The target is the small subunit of exodeoxyribonuclease 7 from Bacillota: MAKTLEASFEELEQIIGQLENPEVSLDDSFKLYNAGMKLLKSCNDSIDKVEKKILVLSEEGDQTEHEL

The starting design is a 94-residue minibinder: NLEGLSPPTKELVLLKRELEEFVKRADATAKRLERIADAFEKKGNLKKAELAKKLAESVAKYFVPGQPMSEKDLEEEQEKAEKKFLEKIKIQNN

Predicted starting complex, target first:
């Protein structure tokens, strides 16, 4: 896992901080928006992977719950 | 209260907690972006306000479980924002 959900989220928060800065030009703000959207995609992919792992682990536990 | 749980069950509990925490942070992030958009709107910087608002909407829509975002979805959101950005430039006659 080269980039964690935490790392991606921290980068997104940095992008947001720069977007808040009134001294950042409009053109740079548009580049920051695009970078933020790419980080959002990365976060979304990581959430999907975590969600799938939760499903796998839940299926392993399902057999135990069923027998109860 | 993870003691006494098997390793897969313990991992499941930790993953669920981690996911819940990120969802709360995503909600807070979307609200922060809305506040940033409002601040720029009040200053008359409608273009930067729109960028912050579009990012807030995307965070709220996609930074949740069960809402997969494809590369096509990413391209569509970026394209919509670019179109509105270019339209505002034309209005300014620059």
């Amino acid at each position: 896992m080269a980039k964690t959900l935490e790392a991606s989220f921290e980068e997104l928060e940095q992008i947001i901080g720069q977007l808040e800065n009134p001294e950042v030009s409009l053109d740079d703000s548009f580049k920051l928006y695009n970078a933020g959207m790419k980080l959002l995609k990365s976060c979304n992919d990581s959430i999907d992977k975590v969600e799938k792992k939760i499903l796998v682990l839940s299926e392993e536990g399902d057999q135990t719950e069923h027998e109860l | 209260n993870l003691e006494g749980l098997s390793p897969p069950t313990k991992e499941l509990v930790l993953l669920k907690r981690e996911l819940e925490e990120f969802v709360k942070r995503a909600d807070a992030t979307a609200k922060r972006l809305e506040r940033i958009a409002d601040a720029f709107e009040k200053k008359g910087n409608l273009k930067k306000a729109e960028l912050a608002k579009k990012l807030a909407e995307s965070v709220a829509k996609y930074f949740v479980p069960g809402q997969p975002m494809s590369e096509k979805d990413l391209e569509e959101e970026q394209e919509k924002a670019e179109k509105k950005f270019l339209e505002k430039i034309k209005i300014q006659n620059n």

The site is a long, mostly helical surface. The binder's first helix runs from target L57 and I54 past F9 to E20. Its second and third helices cover target L26, F30, Y33 and M37, and the loop between them meets target N44 and I47. All structures here, and all verdicts on binding, are computed rather than measured. Each variant is built on the current lead, initially the starting design, and compared with it.

I36R replaces a first-helix isoleucine that rests against target E20. For this variant, the predicted strength of binding shrinks sharply. The binder adopts a different pose, with the arginine far away at target S58 and hydrogen-bonded to the backbone of target L57. A long, charged side chain apparently fits the original spot poorly, despite the nearby glutamate.

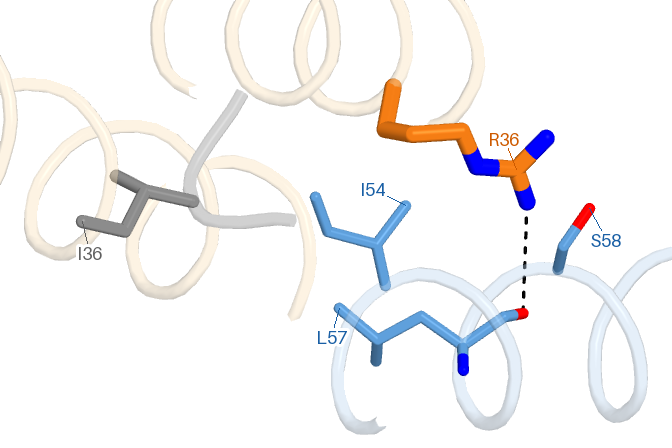
I36R with the old binder laid onto the new pose, showing the old side chain in gray, the new one in orange, and target I54, L57 and S58 in blue. The close-ups each come from a single predicted structure, whose polar contacts are dashed; the text follows the consensus of the predictions, so the two can differ.

F22I and V59F alter a first-helix ring touching target L5, E6 and F9, and a second-helix valine grazing target L40. If we introduce both, we expect steady binding, so the lead stays. The isoleucine meets target L5 and I47, and the new phenylalanine target L12 and L40. Packing gained at one position may offset packing lost at the other.

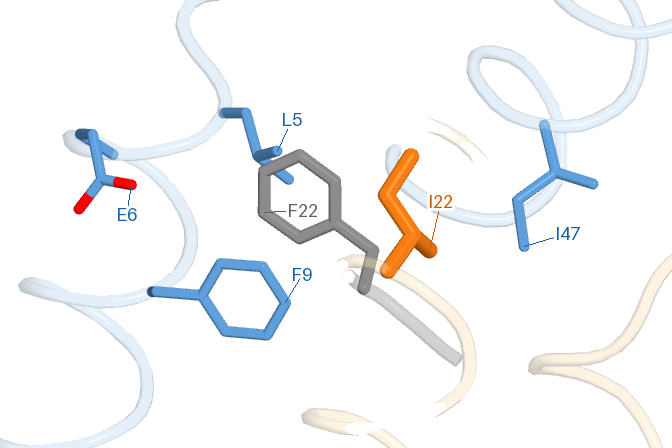
F22I among target L5, E6, F9 and I47.

A26L enlarges a first-helix alanine that brushes target F9, while E77M replaces a third-helix glutamate that touches target M37 and shares a backbone hydrogen bond with target Y33. Upon these changes, the complex is predicted to form less readily. The methionine keeps target M37 but loses the hydrogen bond, the leucine adds little contact, and the binder's loop loses some of its hold. Either change could be responsible.

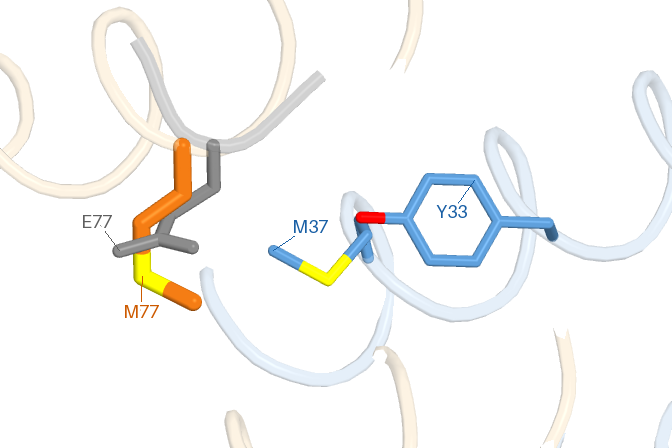
E77M beside target Y33 and M37.

P8K and R32K both fall in the first helix, where the proline skims target L57 and the arginine lies on target I16 and forms a salt bridge with target E20. The binder bearing them performs like the current lead in the model. Binder K32 loses that bridge, while binder K8 gains one to target E60, possibly an even trade.

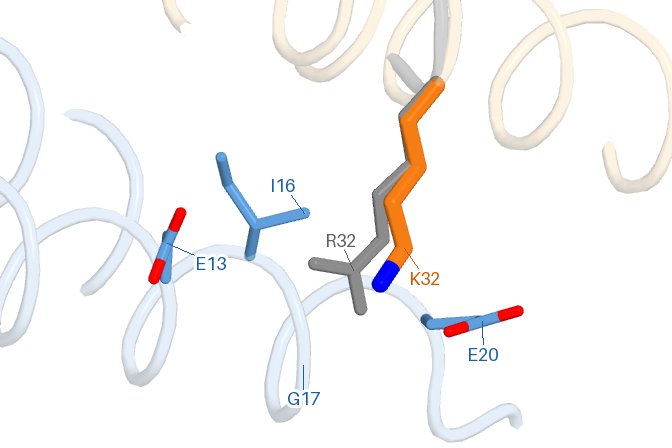
R32K with target E13, I16, G17 and E20.

P65N replaces a loop proline sitting against target I47. This variant is predicted to be a far worse binder than the current lead. The pose differs, and the asparagine finds no stable partner on the target. The proline's rigidity probably helps shape the loop for its neighbours' backbone hydrogen bonds.

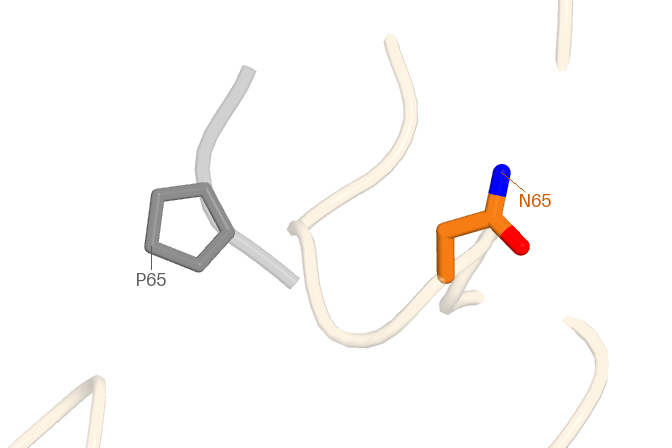
P65N with the old binder laid onto the new pose and no target residue near enough to draw.

L12Q and K47R change a first-helix leucine touching target I54 and L57, and a second-helix lysine on target L26. For this variant, the computed strength of binding persists. The glutamine keeps target L57 and hydrogen-bonds to target S58, perhaps making up for lost packing, and the arginine takes over the lysine's contact.

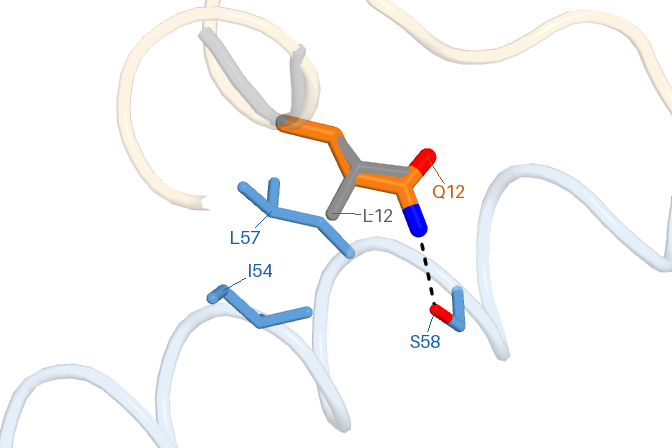
L12Q near target I54, L57 and S58.

S70T alters a loop serine in faint contact with target K41, and A81L a third-helix alanine against target Y33. With both introduced, the prediction is steady binding. The threonine stays peripheral. The leucine also reaches target F30, but binder K54 loses touch with target Y33, so the added bulk may only redistribute the packing.

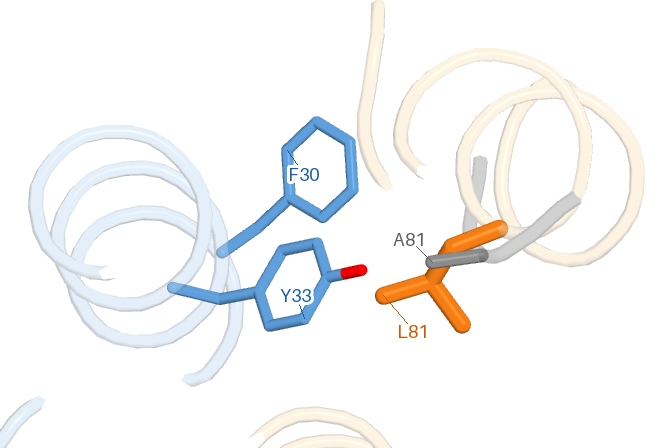
A81L with target F30 and Y33.

K54S shortens a second-helix lysine lying on target Y33, and E82K reverses the charge of a third-helix residue on target F30. Upon these changes, the modelled complex forms more readily, and both are carried forward in the new lead. Each position keeps its partner, while binder V59 and M69 settle against target L40 and binder K48 gains a hydrogen bond to the backbone of target P22. Less crowding, or a charge better suited to this acidic target, could explain the gain, but the two changes cannot be separated.

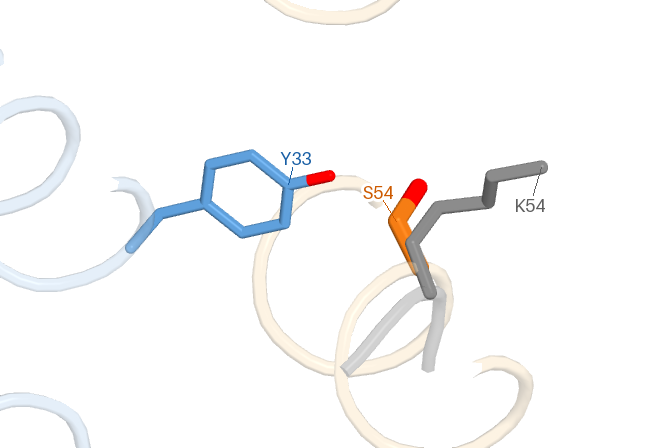
K54S beside target Y33.

S58T and V59E change second-helix neighbours that touch target M37 and L40, respectively. The binder bearing them is predicted to underperform the current lead. Both contacts survive and the threonine also reaches target L40, but binder Y62 loses that leucine and binder F63 loses target L5. A carboxylate on a hydrophobic patch is a plausible cost, though the threonine may contribute.

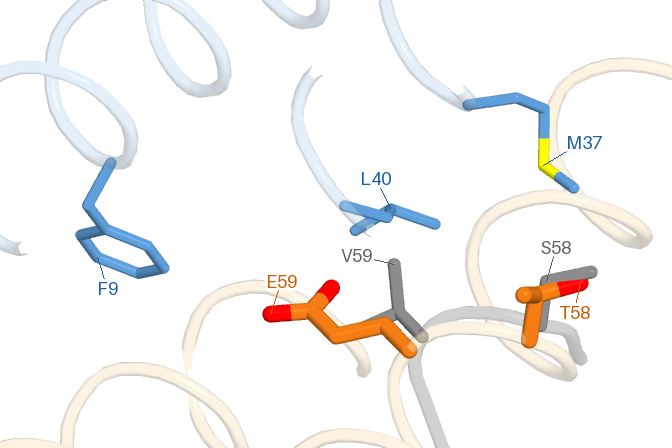
S58T and V59E with target F9, M37 and L40.

L74W enlarges a third-helix leucine that lies against target M37 and K41. This variant is computed to be a worse binder than the current lead. The tryptophan keeps both partners and adds target K38, yet contacts rearrange along the binder's first helix. The large ring may nudge the whole binder out of its best fit.

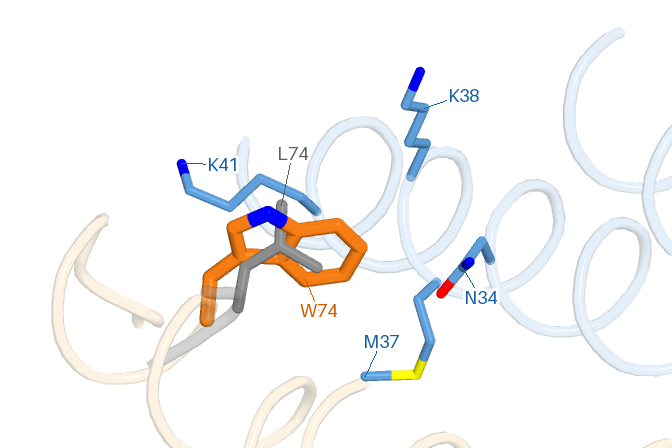
L74W among target N34, M37, K38 and K41.

L74A trims that same leucine on target M37 and K41 to a methyl group. For this variant, the predicted strength of binding shrinks. The alanine scarcely reaches target M37 and loses target K41. Taken with the tryptophan, this suggests a space suited to a medium-sized hydrophobic side chain.

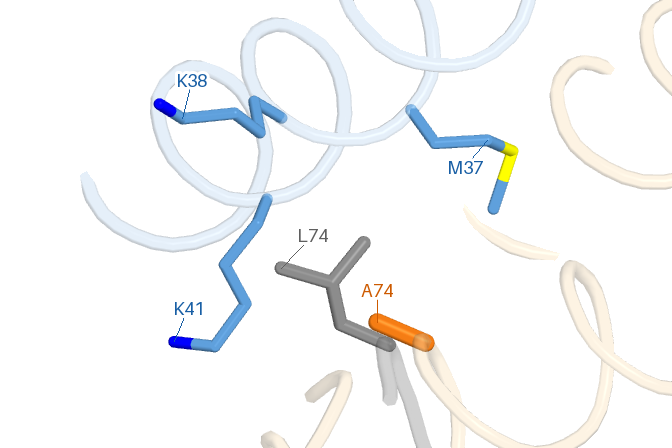
L74A with target M37, K38 and K41.

E18L and L19E swap adjacent first-helix residues, a glutamate with no consistent target contact and a leucine on target I47. If we introduce the pair, we expect steady binding. The new leucine finds target A2, while the new glutamate touches target I54 and approaches the like charge of target E51. Added packing and repulsion may cancel.

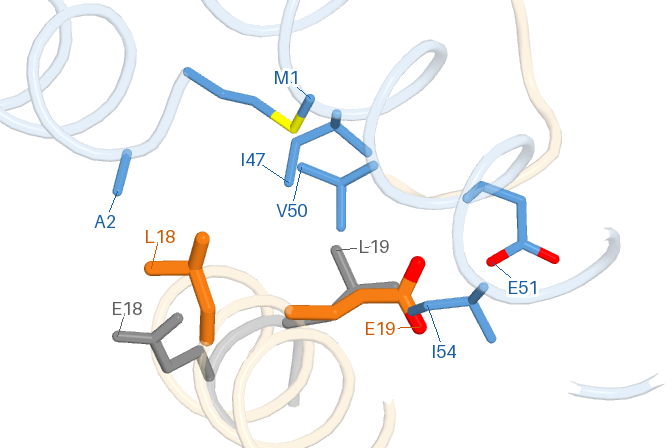
E18L and L19E with target A2, I47, V50, E51 and I54.

K47F puts an aromatic ring in place of the second-helix lysine resting on target L26. Upon this change, the complex is predicted to form as readily as before. The ring touches the same leucine. Lysine, arginine and phenylalanine all seem to offer enough nonpolar surface for this contact.

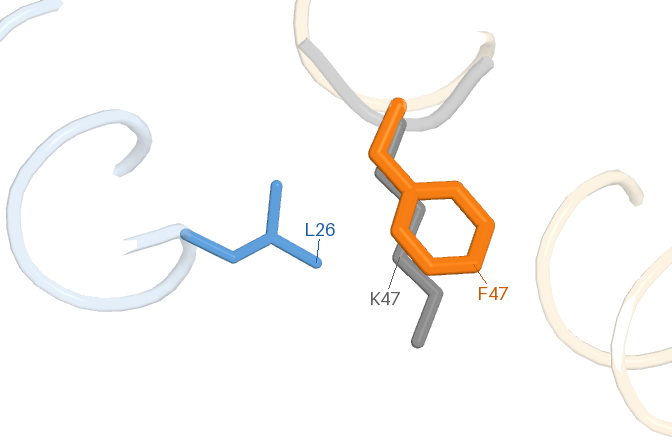
K47F beside target L26.

L12A shortens the first-helix leucine that, in the current lead, touches target I54 and S58. The binder bearing it outperforms the current lead in the model and takes its place. The alanine lies against target L57, while binder P8 engages target L57 and E60 and binder S6 reaches target T64. A small side chain probably lets this end of the helix draw closer, which would fit the lack of gain from the longer glutamine earlier.

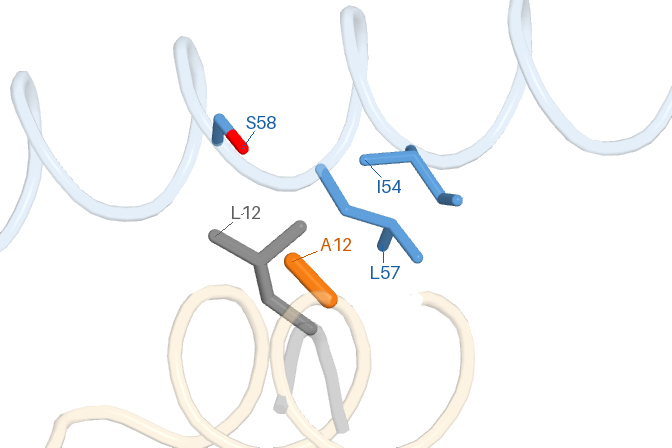
L12A near target I54, L57 and S58.

L51E puts a charge in place of a second-helix leucine touching target S29, F30 and Y33. This variant is predicted to be a far worse binder than the current lead. The pose shifts, leaving the glutamate with only a glancing contact to target L57. The aromatic patch presumably cannot compensate for stripping water from a carboxylate.

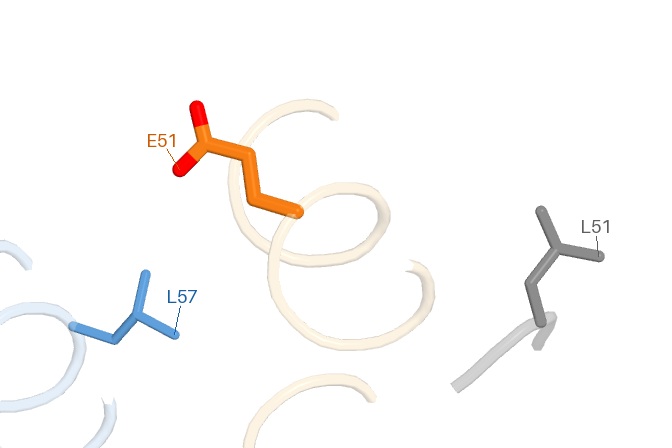
L51E and target L57, with the old binder laid onto the new pose.

F40K and L55Y replace a first-helix phenylalanine on target E20 and P22, and a second-helix leucine on target Y33 and M37. For this variant, the computed strength of binding shrinks greatly. The lysine hydrogen-bonds to the backbone of target L19 but gives up target P22. The tyrosine keeps the leucine's partners and extends to target L12, I16, L19 and G36. Losing the ring against the proline, or wedging a bulky polar group between the target's helices, may outweigh these additions, though neither change is tested alone.

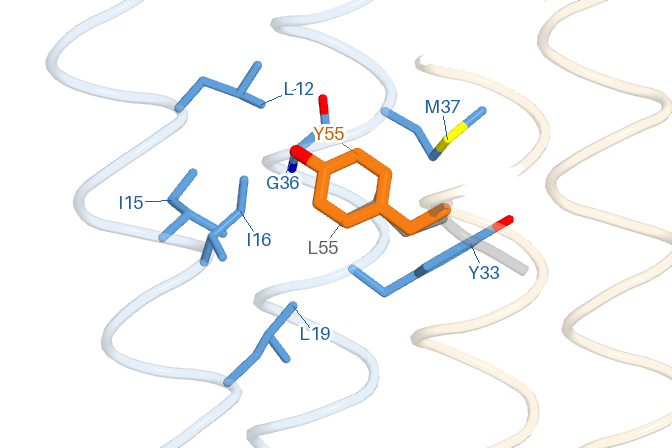
L55Y among target L12, I16, L19, Y33, G36 and M37.

The best design overall carries K54S, E82K and L12A. It is predicted to bind far better than the start, and its interface is modelled with confidence. Its sequence is: NLEGLSPPTKEAVLLKRELEEFVKRADATAKRLERIADAFEKKGNLKKAELAKSLAESVAKYFVPGQPMSEKDLEEEQEKAKKKFLEKIKIQNN

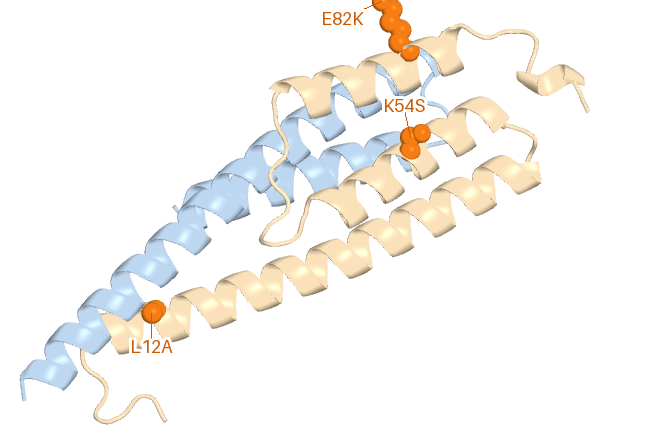
The whole final complex, with the target in pale blue, the binder in pale orange, and the side chains that differ from the start as orange spheres.

The predictions favor a binder that covers this target's hydrophobic surface with nonpolar side chains of matching size. Binder L51 on target F30 and Y33, binder I36 against target E20, and a medium-sized binder L74 on target M37 and K41 have the clearest support, along with proline at binder position 65, in the loop that hydrogen-bonds to target N44 and E51. Paired changes argue less directly for keeping binder F40, L55 and E77, and a nonpolar residue at position 59.

The models also favor alanine at binder position 12, and serine at 54 together with lysine at 82, while position 47 accepts varied long or aromatic side chains. They disfavor charge at binder positions 36 and 51, giving up the loop proline, and a much larger or smaller residue at 74, even when the extra bulk touches more of the target.